Mutational analysis of a nanobody designed against a DUF736 family protein

The target was a DUF736 family protein from Rhizobiaceae.

Target sequence: MATTIATLTQKTDGSLEGVFATIRVNAPIAIVPNASKASEEAPDYRVIHRKTGFEIGAAWNRIARQTGEEYLSVKLEAPEIGVIFGNLAPAPGGDPNRKVILWNNPA

Starting nanobody, numbered sequentially along the chain: QVQLVESGGGLVQAEGSLRLSCLVSGDLFSIAILGWYRQAPGKQREFVARIMRSGSLDYADSVRGRFTISKDNSKKTLYLQMGSLQPEDTAVYYCRLSLFSVYWGQGTQVTVSS

A model of the two together, with the target as the first chain:
Amino acid sequence: MATTIATLTQKTDGSLEGVFATIRVNAPIAIVPNASKASEEAPDYRVIHRKTGFEIGAAWNRIARQTGEEYLSVKLEAPEIGVIFGNLAPAPGGDPNRKVILWNNPA
Amino acid sequence: QVQLVESGGGLVQAEGSLRLSCLVSGDLFSIAILGWYRQAPGKQREFVARIMRSGSLDYADSVRGRFTISKDNSKKTLYLQMGSLQPEDTAVYYCRLSLFSVYWGQGTQVTVSS
């Protein structure tokens, strides 16, 4: 069972907004597209703490090597949370605008 | 609201060429991943080509070297230049826009006669 660490809704401007929530942290966040991407290594998106404006992460569009499917990997990094990796996924319930971040638990 | 409208499909003889267009309404065109998929009768929809947000181009092996994907941001239009067409390329071609969510066009029929 994958662990959900954020619940987000896509807005009309193309960003995602929602809440990053763990047992210790409950933070309003947004995932916003970068206007341009200079290289493949540069992040496609930034993760912003909505109350402070601090950037607390980044995200990248990836292509799965085995399937060719698109997915979005997320890195969150802040003093309060350390480093957390996850993937964006559709939320349960079939609403195409609702997304979750699933924790990518290191082995 | 995002709407995608494909055009340029039709009947063409083998070894011929076609250029598909996809006009995208709304503001997401310049920041999204844009692509083409196709579906032949009785088969699953399959990837053809895409433009990543970085500008990188990705092609299915079956079309590499024959098809060219491009876009014009000022016209909000995605293109697929299809060359050296074969009967196996016969399908409904769908425009796809992806920015966290996926949006599809209604499709345009391409038929390649032998």

All structures and changes in binding described here were computed, and none was confirmed by measurement.

The first round changed Met52 to Ile in the nanobody's CDR2, where the methionine lay against target Asn61 and Ile63. Predicted binding was much weaker than for the starting design, which remained the baseline. The variant could not be placed reliably on the target, perhaps because a β-branched side chain fitted poorly where a flexible one had been.

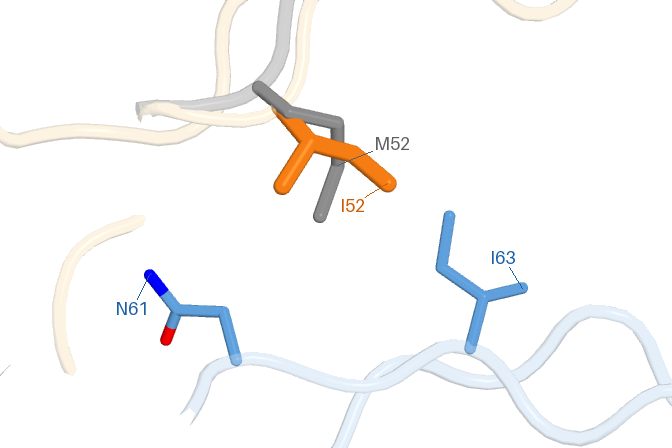
Met52 to Ile near target Asn61 and Ile63, with the old side chain in gray, the new one in orange and target residues in blue. In every panel, a dashed line is a polar contact in that particular model; the discussion ignores those that don't recur across predictions.

Round 2 changed Tyr103 to Gly in CDR3, at a residue that only grazed target Gln10. The calculation strongly disfavored the mutation and gave no dependable complex. So slight a contact does not explain this, but glycine may have loosened the base of the loop.

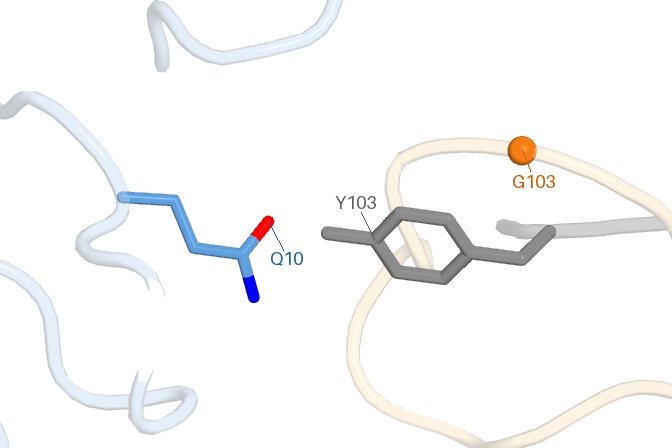
Tyr103 to Gly near target Gln10.

In round 3, Ile31 to Tyr replaced a CDR1 residue resting on target Pro33. Predicted binding was essentially unchanged, and the baseline stood. The ring also reached target Ala35, and nanobody Arg53 met target Lys37. These gains may have been offset as Arg53 lost its salt bridge to target Asp44 and nanobody Ser54 its hydrogen bond to target Glu40.

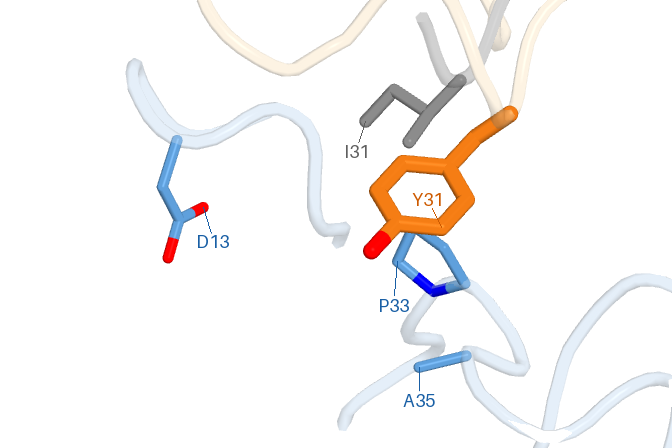
Ile31 to Tyr with target Asp13, Pro33 and Ala35.

Round 4 changed Ser54 to Asn in CDR2, where the serine touched target Lys37 and hydrogen-bonded to Glu40. By the model, the variant was about as likely to bind, and it was not kept. Asparagine only brushed target Glu40 and Asp44, and nanobody Ser56 also lost its bond to Glu40, suggesting that these exposed hydrogen bonds contributed little.

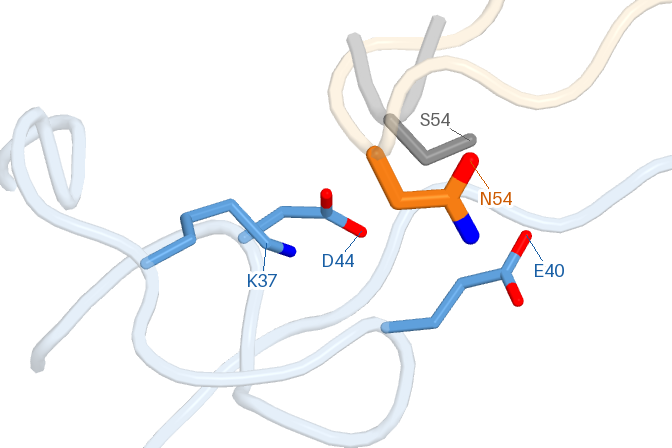
Ser54 to Asn with target Lys37, Glu40 and Asp44.

Round 5 made the CDR3 mutation Ser101 to Glu. The serine donated or accepted hydrogen bonds with target Gln10, Lys99 and the backbone of Pro96. Predicted binding was greatly reduced, and no trustworthy binding mode emerged. Although a nearby lysine might suit an acid, glutamate was probably too long for this polar niche.

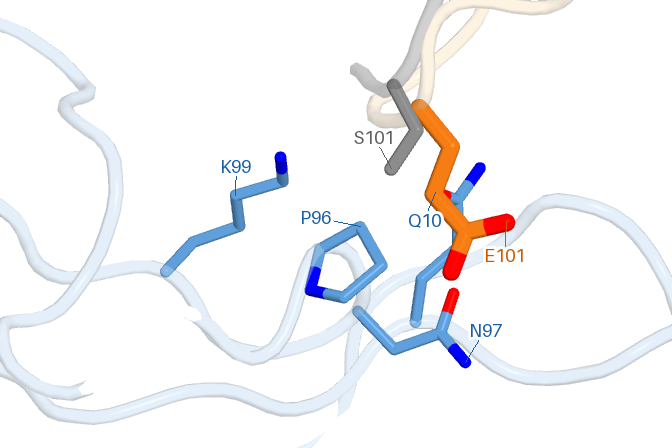
Ser101 to Glu, laid onto the earlier design's pose, with target Gln10, Pro96, Asn97 and Lys99.

In round 6, Leu28 to Gly removed a CDR1 side chain that skimmed target Thr12, Asp13 and Gly14. This was computed to be highly unfavorable, and the position of the nanobody became uncertain. The leucine may have mattered more for the shape of CDR1 than for its faint contacts.

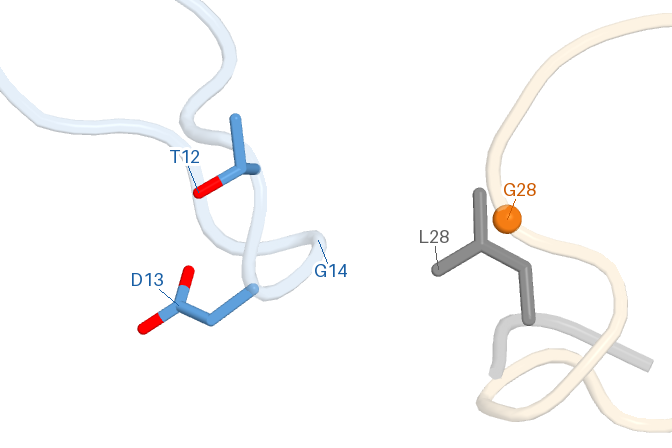
Leu28 to Gly beside target Thr12, Asp13 and Gly14.

Round 7 changed Leu99 to Val in CDR3. The leucine lay against target Gly14 and Tyr45, while its backbone hydrogen-bonded to Gln10. Predicted binding improved, and the variant became the baseline. Valine kept only the backbone bond. Nanobody Ser54 exchanged its hydrogen bond to target Glu40 for simple contact, and Arg53 lost its salt bridge to target Asp44. The contacts do not explain the gain, though valine may have favored an extended backbone.

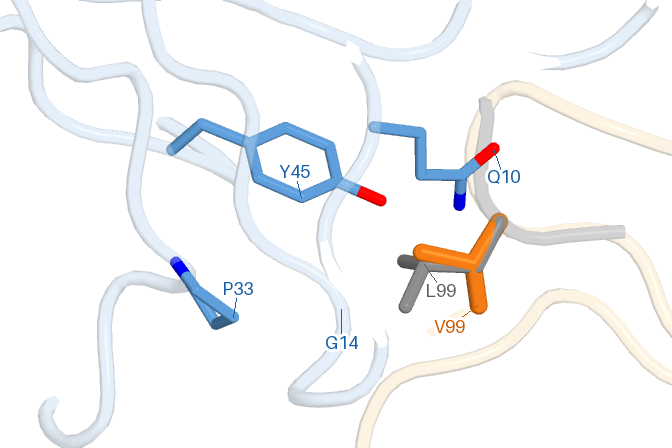
Leu99 to Val with target Gln10, Gly14, Pro33 and Tyr45.

Round 8 changed the neighboring Phe100 to Pro. The ring sat among target Gln10, Ser15, Leu16, Tyr45, Leu72 and Leu88, with a backbone hydrogen bond to Lys99. Predicted binding was about the same, so phenylalanine stayed. Proline still met target Leu16, Tyr45 and Leu88, and nanobody Ser101 gained a backbone bond to target Gln10 while losing its bond to Lys99. A rigid, nonpolar residue apparently covered enough of the pocket.

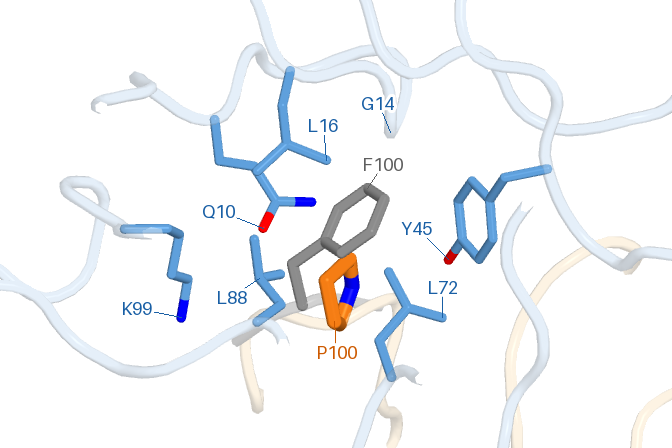
Phe100 to Pro among target Gln10, Leu16, Tyr45, Leu72 and Leu88.

In round 9, Arg53 to Gly removed a CDR2 side chain that hydrogen-bonded to the backbone of target Asn34 and Asp44. The variant was far less likely to bind, by the model. Glycine scarcely reached target Lys37 and Glu40, CDR1 picked up new contacts, and nanobody Arg50 and Ser56 lost their hydrogen bonds to target Gly68 and Glu40, respectively. The arginine had probably anchored the whole loop.

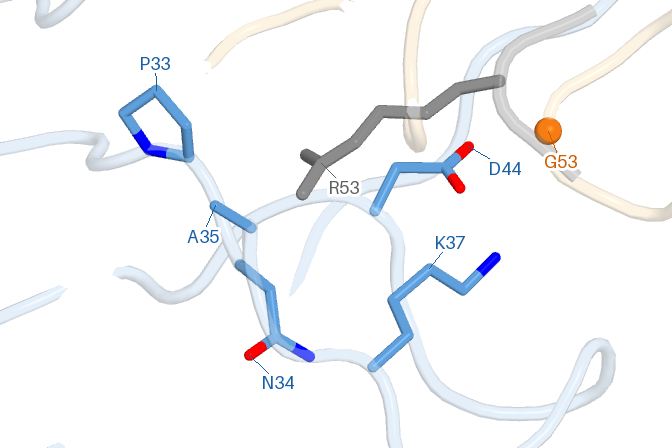
Arg53 to Gly with target Asn34, Lys37 and Asp44.

Round 10 changed Ser54 to Leu, at a point when the serine simply rested against target Glu40. Predicted binding was much stronger, and Leu54 joined Val99 in the baseline. Leucine lay along target Lys37, Ala38 and Ser39, while nanobody Met52 lost contact with target Asn61. This charged loop also offers nonpolar surface, including the lysine's hydrocarbon stem, which leucine presumably covered better than serine or asparagine could.

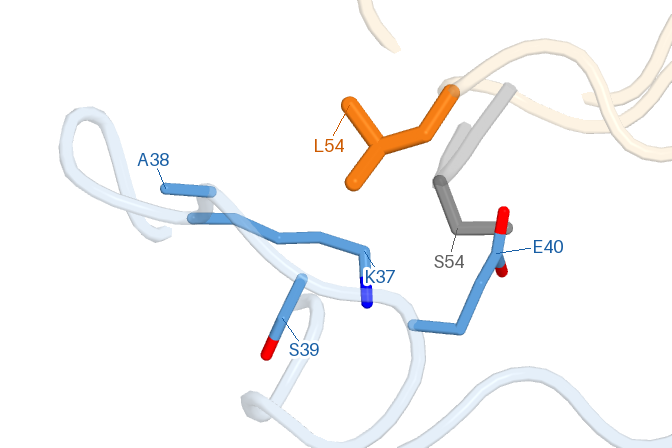
Ser54 to Leu with target Lys37, Ala38, Ser39 and Glu40.

Round 11 changed Phe100 to Tyr, adding a hydroxyl to the ring held among target Leu16, Tyr45, Leu72 and Leu88. The mutation was strongly disfavored by the calculation. Tyrosine kept most contacts and hydrogen-bonded to the backbone of target Gly14, but contact with Ser15 and the backbone bond to Lys99 disappeared. Since the smaller proline had been tolerated, the pocket probably resisted added length or a buried polar group.

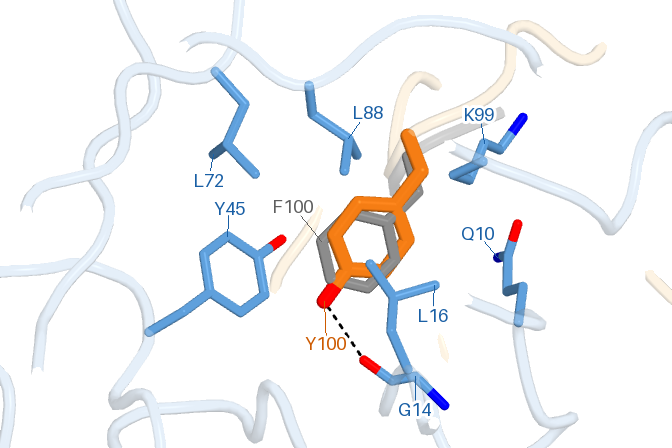
Phe100 to Tyr among target Gly14, Leu16, Tyr45, Leu72 and Leu88.

In round 12, Tyr103 to Glu replaced the residue at the fringe of target Gln10. Predicted binding hardly changed, and tyrosine was retained. Glutamate made no persistent contact with the target. The ring therefore seemed dispensable, and the earlier result with glycine more plausibly reflected backbone flexibility, although the baselines differed.

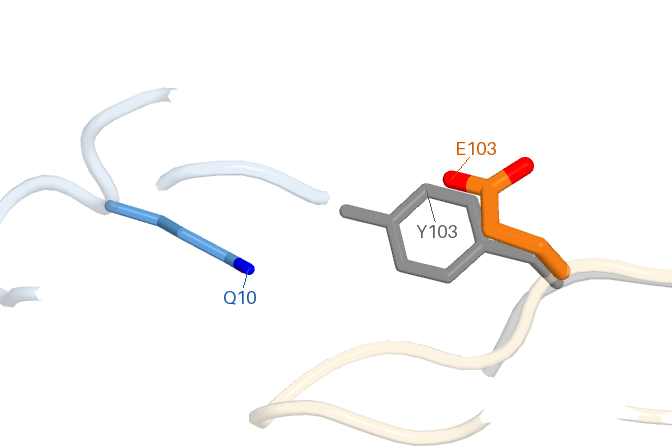
Tyr103 to Glu near target Gln10.

Round 13 changed Ser98 to Tyr in CDR3, where the serine hydrogen-bonded to target Glu70. This was computed to be favorable, and Tyr98 was carried forward. It lay against target Glu70 and Tyr71 and hydrogen-bonded to the backbone of Leu72, while nanobody Phe100 reached target Gly14. The added surface and new bond apparently outweighed the loss of the salt bridge from nanobody Arg50 to target Glu70 and of the hydrogen bonds from Phe100 to target Lys99 and Ser101 to target Gln10.

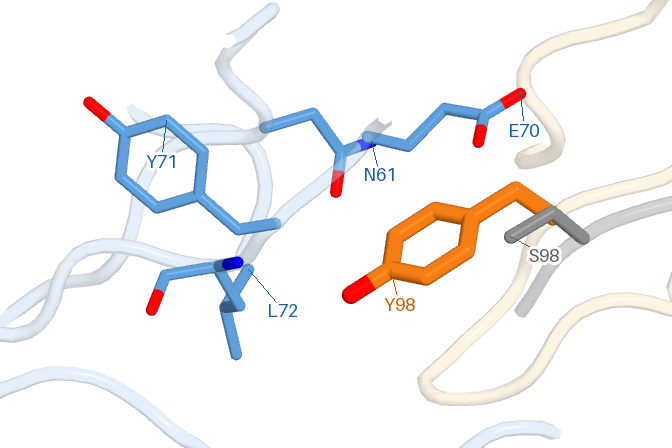
Ser98 to Tyr with target Glu70, Tyr71 and Leu72.

Round 14 changed Arg50 to Ile in CDR2. The arginine touched target Ile63 and hydrogen-bonded to the backbone of Gly68. Predicted binding was reduced, leaving the baseline in place. Isoleucine made only glancing contact with target Ile63 and Glu70, and nanobody Val99 lost its backbone bond to target Gln10. The position likely needed arginine's reach and polar tip, even without the salt bridge.

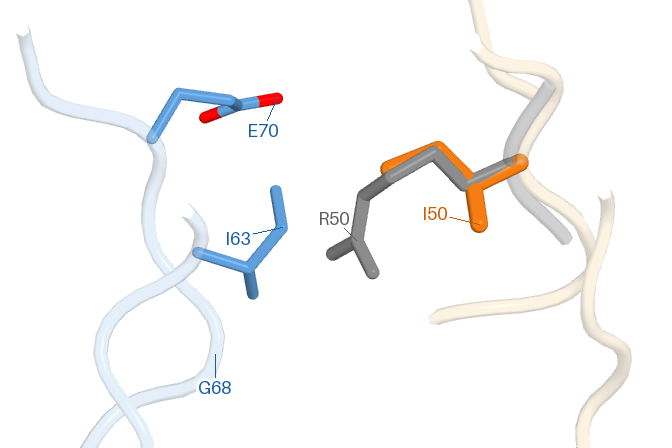
Arg50 to Ile with target Ile63, Gly68 and Glu70.

In round 15, Ile33 to Val shortened a CDR1 side chain lying against target Asn61 and Glu70. The calculation favored neither residue, and isoleucine stayed. Valine made the same contacts, so the extra carbon seemed to add little.

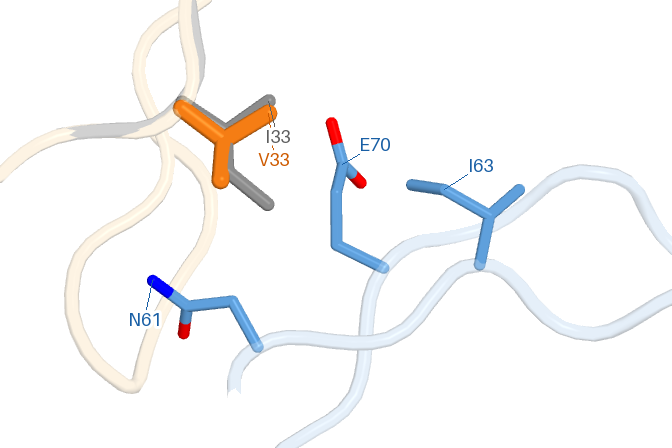
Ile33 to Val with target Asn61, Ile63 and Glu70.

Round 16 changed Tyr98 to Leu, replacing the residue that covered target Glu70 and Tyr71 and bonded to the Leu72 backbone. Predicted binding was far weaker, and the mutation was discarded. Leucine touched only target Glu70, although nanobody Arg50 regained its salt bridge to that residue. Hydrophobic bulk alone seemed insufficient here, since both serine and tyrosine had supplied a hydrogen bond.

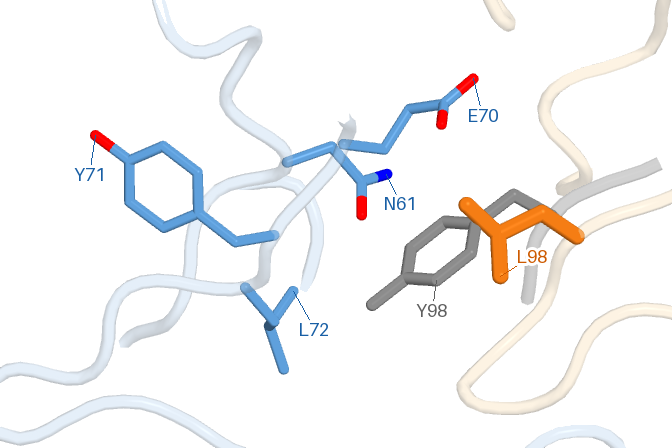
Tyr98 to Leu with target Glu70, Tyr71 and Leu72.

The best design overall was that of round 13, combining Ser54 to Leu, Ser98 to Tyr and Leu99 to Val. Its predicted binding was much stronger than that of the starting nanobody, and its interface was modelled with confidence.

Final sequence: QVQLVESGGGLVQAEGSLRLSCLVSGDLFSIAILGWYRQAPGKQREFVARIMRLGSLDYADSVRGRFTISKDNSKKTLYLQMGSLQPEDTAVYYCRLYVFSVYWGQGTQVTVSS

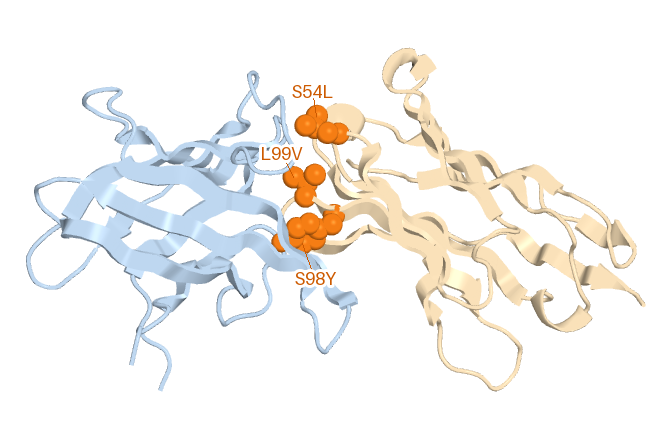
The final complex, with the target in pale blue, the nanobody in pale orange and the side chains that differ from the start as orange spheres.

Taken together, the predictions favored a CDR3 with a nonpolar residue at position 100, in the pocket formed by target Leu16, Tyr45, Leu72 and Leu88. Beside it they favored tyrosine at 98 to reach the target's Leu72 backbone, a compact valine at 99, and a small polar serine at 101 near target Lys99. In CDR2 they favored leucine at 54 against the target loop from Lys37 to Ser39, and arginines at 50 and 53 to hydrogen-bond to the target's backbone. Nanobody Arg96 kept its salt bridge to target Glu70 but was never varied, while the CDR1 contacts at 31 and 33 tolerated the changes tried.

The calculations argued against glycine at nanobody positions 28, 53 and 103, isoleucine at 50 and 52, leucine at 98, tyrosine at 100 and glutamate at 101. Overall, they favored well-fitted nonpolar surface and hydrogen bonds to the target's backbone, even at the expense of some salt bridges.